Shaping an antibody Fv against ThiS

The sulfur carrier protein ThiS from Bacillota poses a mixed chemical problem: at this site, hydrophobic side chains lie beside acidic glutamates and a small polar loop. A binder has to cover the oily surface without leaving polar groups buried and unpartnered. Nothing here was tested in the laboratory; every structure and every effect on binding is a model's prediction.

Target sequence: MITINGNKIVDADNIKLSDFLKREGYNFSMIAVECNGSIVPKTAYEEKLLEDGDSLEVVSFVGGG

Starting Fv: VH: EVTLKESGPALVKPTQTLTLTCTFSGFSLSTDAFNAGWIRQPPGKALEWLANINTNDNKHYNPSLKNRLTISKDTSKNQVVLTMTNMDPVDTATYYCARLRFIALDVWGQGTMVTVSS VL: DIQMTQSPSSLSASVGDRVTITCLASEDIDFILAWYQQKPGKAPKLLIYAAARLQSGVPSRFSGSGSGTDYTLTISSLQPEDFATYYCQQLYSSAWTFGGGTKVEIK

Modelled complex:
Amino acid sequence: MITINGNKIVDADNIKLSDFLKREGYNFSMIAVECNGSIVPKTAYEEKLLEDGDSLEVVSFVGGG
Amino acid sequence: EVTLKESGPALVKPTQTLTLTCTFSGFSLSTDAFNAGWIRQPPGKALEWLANINTNDNKHYNPSLKNRLTISKDTSKNQVVLTMTNMDPVDTATYYCARLRFIALDVWGQGTMVTVSS
Amino acid sequence: DIQMTQSPSSLSASVGDRVTITCLASEDIDFILAWYQQKPGKAPKLLIYAAARLQSGVPSRFSGSGSGTDYTLTISSLQPEDFATYYCQQLYSSAWTFGGGTKVEIK
């Protein structure tokens, strides 16, 4: 189980962060991702695997609404 | 509505250990995901982050104070706890707990004033 | 650690004035910056996150802008309740740091 912005998400472990972000509709150029208290650089999105118990905070820089 | 409340001693002698407790209301640390931390503010001075802890026990500490700080959680009591060793008069400050959301501190406690004096 | 240099340290303004406060980061913080308002004897209150996103319940006269190392908080038309001290905070590094604060006083 993964949490994102305080919400519990099932069926997201063992997925690349990039694939998860695409699935959820995020624009990579316009967001920040913090995983377990550390910022994940955009260059690492394709490499990072989400693991059971990961805590994500995702924020958009531009108010898209 | 989520609220946080700090508790602990108002007066501490130099060299003693300070223990501060942050109690959550309207939010359950045992069932809800969280990230929470401690910030202090000496009288008339800027805010200083101390430490934070999340649901999964990931902990981060201010590097300049790392060897004096311990953060923990007690989910059965709905509390986050900070311990700071070897207190000194320069540590006199208001101590706040706060919650992190969207990479910002969105809910703060009212603060508790701690004076370190002989 | 990333140092946050906030300016001015204080300013005097009248109701209705446009107020601009700046923060300079010692290195690029990629929009990961928050603004807080603090009134005497009270805890800080979040105004702006992600450099420009308005927190729920914050009046639209508050806005944030900037990129890289340079960030700005603007109050478009100062109101009596806006006299306070304002702080920026970077959360890009694992050692979160605050600016020194800007006290906004009545003229």

HC and LC mark the binder's heavy and light chains, each numbered sequentially. Every step alters the parent sequence, the best design so far, which is replaced only when a step improves on it.

Is HC I103H good or bad for binding? Very bad, the model predicts. This CDR-H3 isoleucine rests against target A32, E34 and V59, and with histidine the Fv cannot be placed reliably. A polar ring probably suits that largely nonpolar spot poorly.

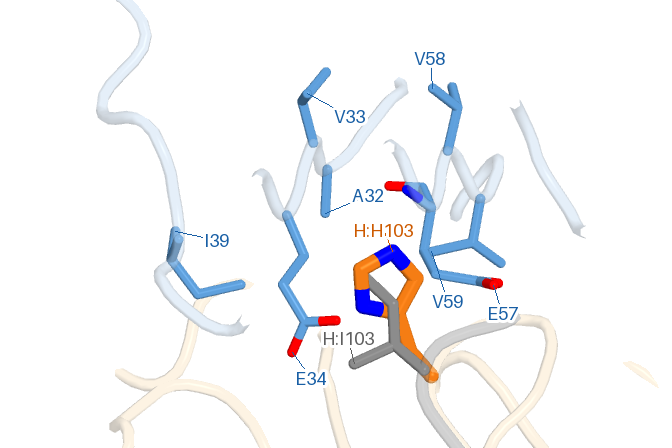
HC I103H overlaid on the parent pose near target A32, E34 and V59, with the old side chain gray, the new one orange and the target's residues blue. Each close-up shows one of several predicted models, with close polar atoms joined by dashes; a bond that most other predictions lack is treated as absent in the text.

Do HC F102K and I103H together give a stronger binder, a weaker binder or no change? A far weaker one is predicted. In CDR-H3, F102 touches target N5 and V59 and makes a backbone hydrogen bond to E57. No dependable pose emerges, but the histidine was already damaging alone, so lysine cannot be judged.

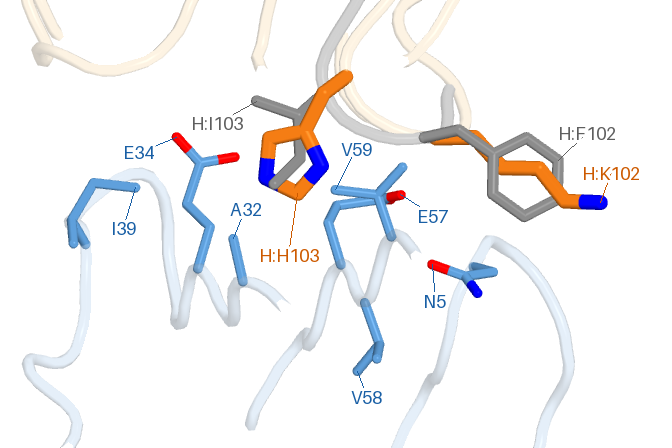
HC F102K and I103H beside target N5, E34, E57 and V59.

Would HC I103V with LC L91F be worth keeping? No, predicted binding declines. Valine shortens the side chain facing target A32, E34 and V59, while phenylalanine enlarges a CDR-L3 residue that only grazes target I39. The new pose is uncertain, and neither substitution can be singled out.

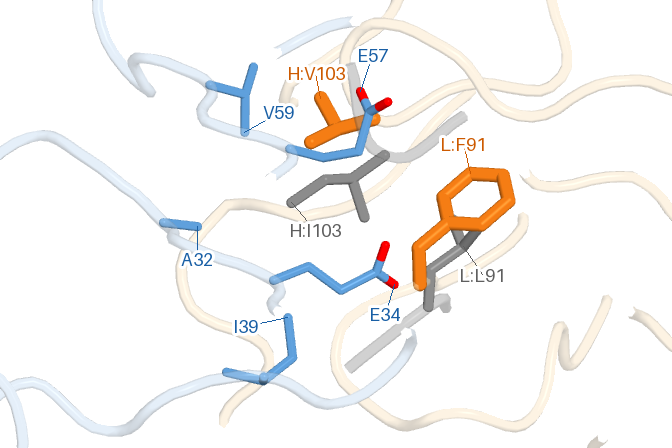
HC I103V and LC L91F overlaid on the parent pose near target A32, E34, I39 and V59.

Is HC H60Y good or bad for binding? Neither, by prediction. The CDR-H2 histidine lies against target G37, and tyrosine reaches N36 as well. Meanwhile LC Y92 loses contact with target I39, perhaps offsetting the gain.

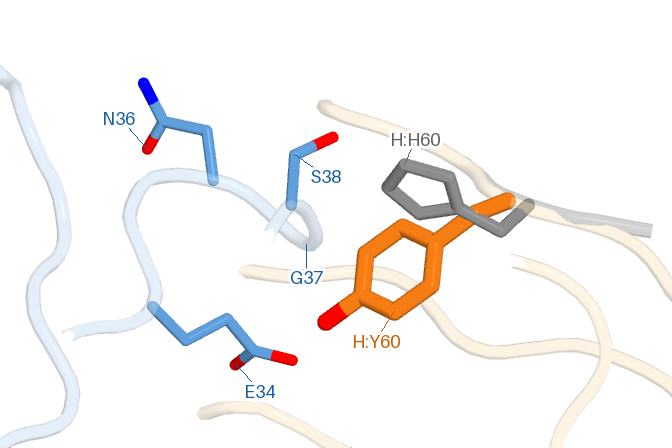
HC H60Y beside target N36 and G37.

Where does HC H60L belong: stronger, weaker or unchanged? Predicted binding is about unchanged. Leucine only brushes target G37, where histidine sat more snugly, which suggests this contact contributes little.

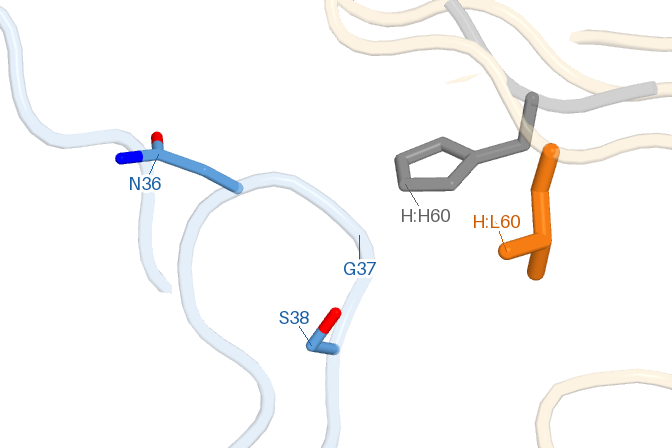
HC H60L beside target N36, G37 and S38.

Would HC N35D with LC Y49F and R53Y be worth adopting? No, modelled binding falls sharply. In the parent sequence, HC N35 in CDR-H1 skims target E34, and LC Y49 in the framework covers target V59. LC R53 in CDR-L2 hydrogen-bonds to the target S60 backbone and touches V62. An aspartate near target E34 may be repelled, but with three substitutions and no trustworthy pose, the cause stays open.

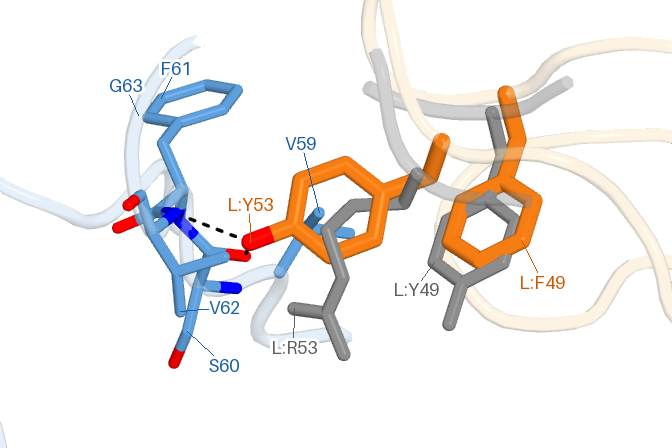
LC Y49F and R53Y beside target V59, S60 and V62.

Good or bad for binding: HC N54E? Neither, in the model. The CDR-H2 asparagine hardly reaches target N36 and S55, whereas glutamate hydrogen-bonds to S38. The Fv shifts, and CDR-H1 trades target T3, G6 and K8 for N36 and G37, apparently an even exchange.

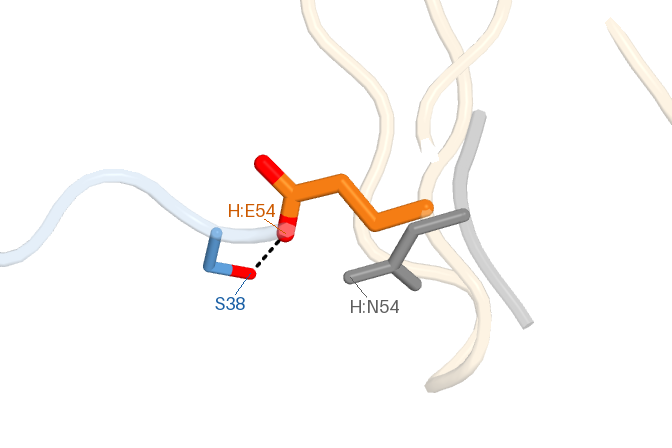
HC N54E beside target S38, with the parent overlaid on the new pose.

Does HC R101N strengthen binding, weaken it or leave it alone? It greatly weakens predicted binding. The CDR-H3 arginine has only glancing contact with target N5, G6 and E57, yet without it no reliable pose is found. Those contacts hardly explain the loss, though attraction to the acidic E57 might.

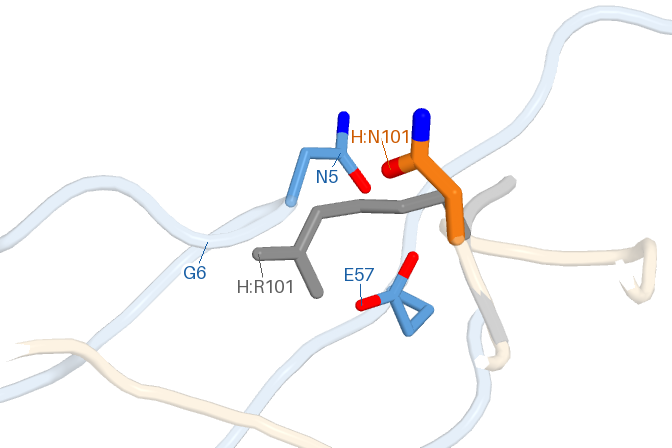
HC R101N overlaid on the parent pose near target N5, G6 and E57.

Is LC F31H worth keeping? Yes, predicted binding improves, and it enters the parent sequence. Either ring at this CDR-L1 position lies against target F61, while LC R53 gains a hydrogen bond to the target V62 backbone. The benefit may therefore be indirect.

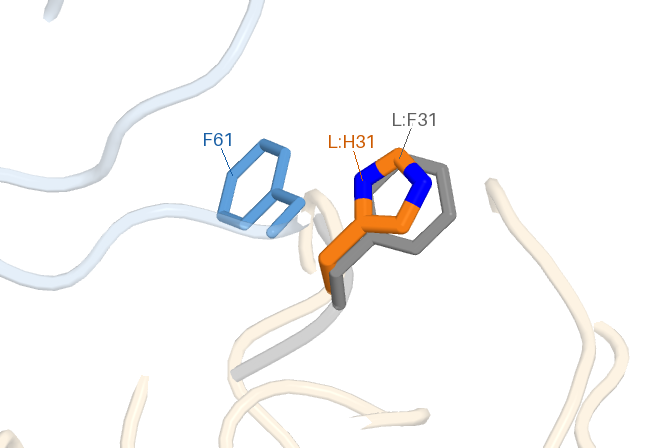
LC F31H beside target F61.

Is LC I32Q good or bad for binding? Bad, according to the model. The CDR-L1 isoleucine nestles against target A32 and I39, but glutamine merely skirts them and F61. The Fv also shifts toward target N36 and G37. An amide is probably a poor replacement on this hydrophobic patch.

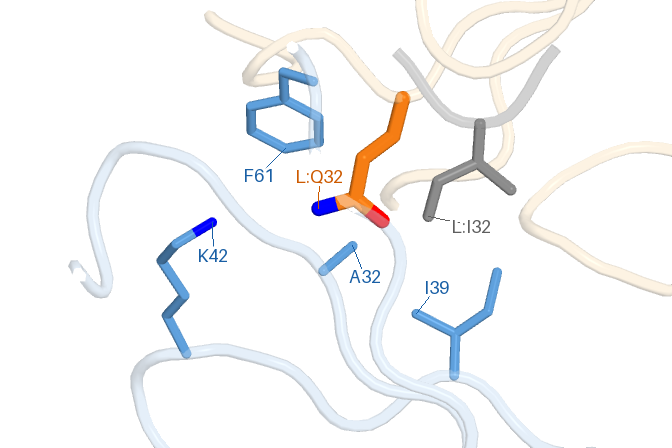
LC I32Q beside target A32, I39 and F61.

Stronger, weaker or no change: which describes LC R53N? Essentially no change is predicted. Asparagine keeps the hydrogen bond to the target S60 backbone and still touches V62, but gives up the V62 hydrogen bond and contact with F61 and G63. Arginine's extra reach seems dispensable.

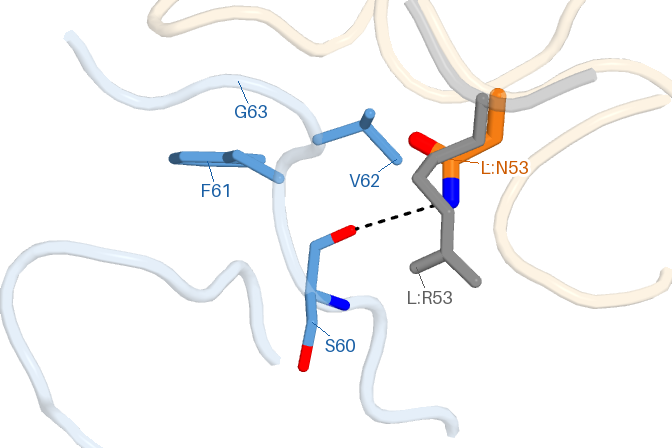
LC R53N beside target S60, F61, V62 and G63.

Would HC F102R with I103V be worth adopting? Yes, computed binding improves, and both are carried forward. HC residue 102 exchanges target N5 and E57 for V59, while HC residue 103 leaves target A32 and V59 for I39, staying against E34. Both now make backbone hydrogen bonds to E34, and CDR-H1 moves onto target N36 and G37. Similar shifts brought no gain earlier, so the E34 bonds may be the difference, although the credit belongs to the pair.

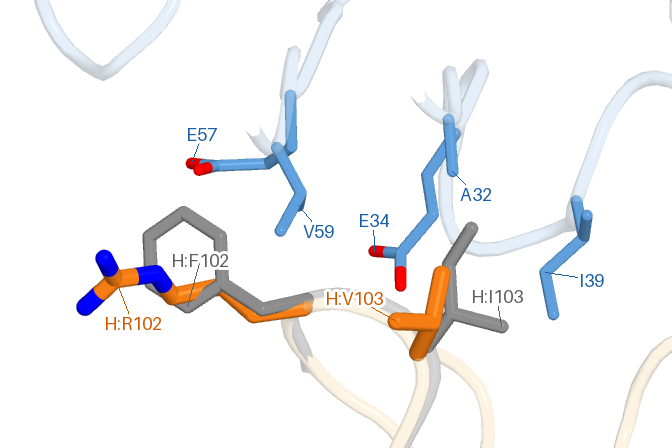
HC F102R and I103V near target E34, I39, E57 and V59, with the parent overlaid on the new pose.

Are HC T55A, HC L100F and LC R53I together good or bad for binding? The prediction is very bad. Alanine drops a faint CDR-H2 contact with target N36, and phenylalanine in CDR-H3 adds target E34 to leucine's I39 contact. Isoleucine loses the hydrogen bond to target S60. The bonds from HC N35 to target S38 and HC V103 to target E34 also vanish. These losses plausibly matter, but no substitution is isolated.

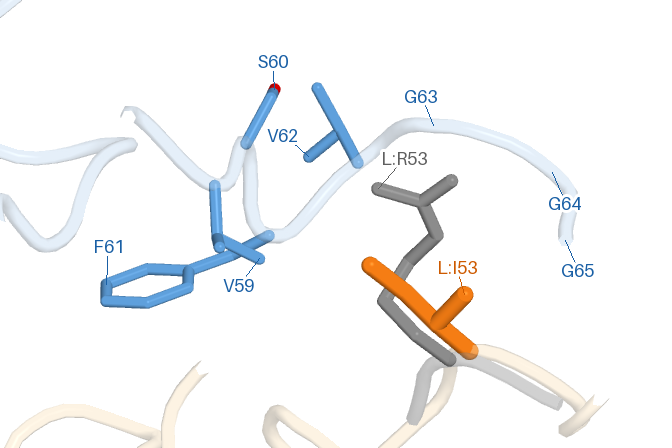
LC R53I beside target V59, S60, F61, V62 and G63.

Do HC D32N, HC L100F and LC S94T make the binder stronger, weaker or no different? Stronger, the model predicts, and all three join the parent sequence. Phenylalanine spans target E34, G37 and I39 where leucine met only I39, though LC I32 loses target A32. HC residue 32 in CDR-H1 and LC residue 94 in CDR-L3 have no lasting target contact before or after. The ring's wider coverage is a tempting explanation, but the others could act indirectly.

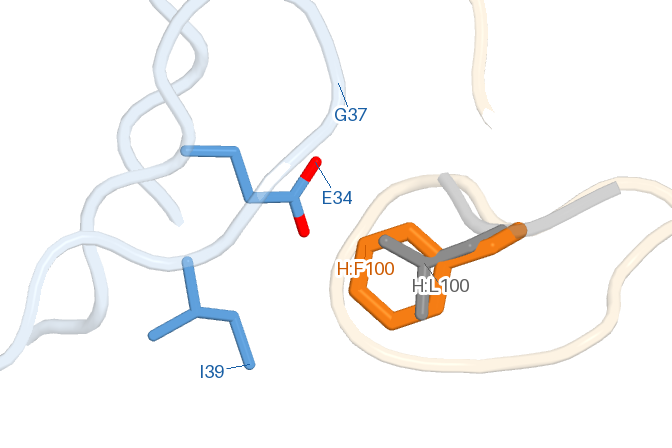
HC L100F beside target E34, G37 and I39.

Would HC T55N with LC A51S be worth keeping? No, expected binding drops steeply. Asparagine lightly touches target N36, as threonine did, and also G37. LC residue 51 in CDR-L2 makes no persistent target contact either way, and LC I32 regains target A32. The contacts do not explain this result.

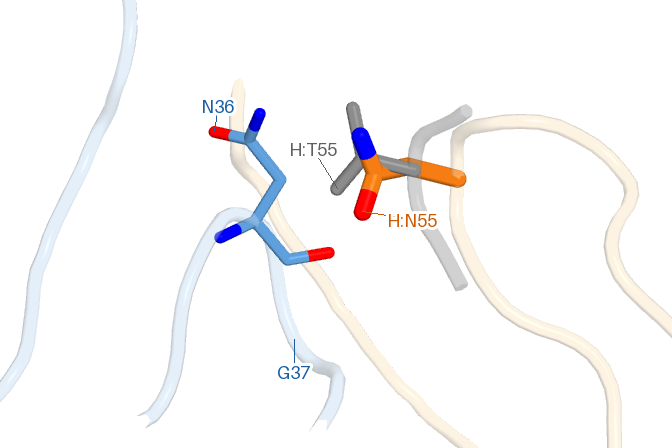
HC T55N beside target N36 and G37.

Is HC R102N with V103M good or bad for binding? Very bad, by prediction. Asparagine still touches target V59 but loses the salt bridge that arginine now makes with E57. Methionine spreads from target I39 across A32, V33, E34 and V59, yet both backbone hydrogen bonds to E34 disappear. Broader packing apparently cannot repay the lost polar interactions.

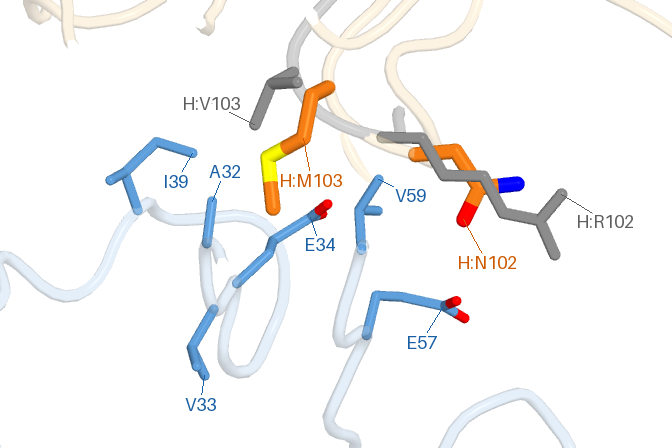
HC R102N and V103M beside target A32, E34, I39, E57 and V59.

The best design carries HC D32N, L100F, F102R and I103V with LC F31H and S94T. It is predicted to bind far better than the starting Fv, and its interface is modelled with confidence.

Final Fv: VH: EVTLKESGPALVKPTQTLTLTCTFSGFSLSTNAFNAGWIRQPPGKALEWLANINTNDNKHYNPSLKNRLTISKDTSKNQVVLTMTNMDPVDTATYYCARFRRVALDVWGQGTMVTVSS VL: DIQMTQSPSSLSASVGDRVTITCLASEDIDHILAWYQQKPGKAPKLLIYAAARLQSGVPSRFSGSGSGTDYTLTISSLQPEDFATYYCQQLYSTAWTFGGGTKVEIK

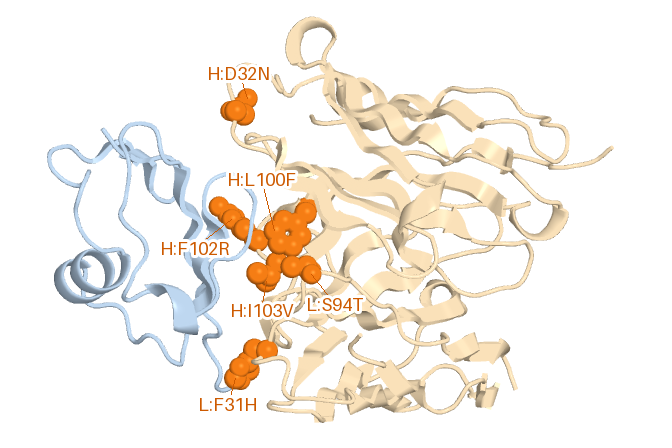
The whole final complex, with ThiS pale blue, the Fv pale orange and the side chains that differ from the start as orange spheres.

The predictions favor a CDR-H3 that answers both sides of this target's chemistry. HC R101 and R102 pair their positive charges with target E57, HC F100 and V103 cover target I39, and HC R102 and V103 make backbone hydrogen bonds to target E34. Nearby, HC N35 and N54 offer polar partners to the target loop from N36 to S38.

On the light chain, they favor histidine at 31 against target F61, a hydrophobic residue at 32 against target I39 and F61, and a hydrogen-bond donor at 53 for the target S60 backbone. LC D30 pairs with target K42 and LC Y49 covers target V59, though neither is tested alone. The modelled results argue against histidine at HC 103, glutamine at LC 32 and exchanging the CDR-H3 arginines for asparagine. They also counsel caution at HC T55, although its substitutions appear only in combination with others.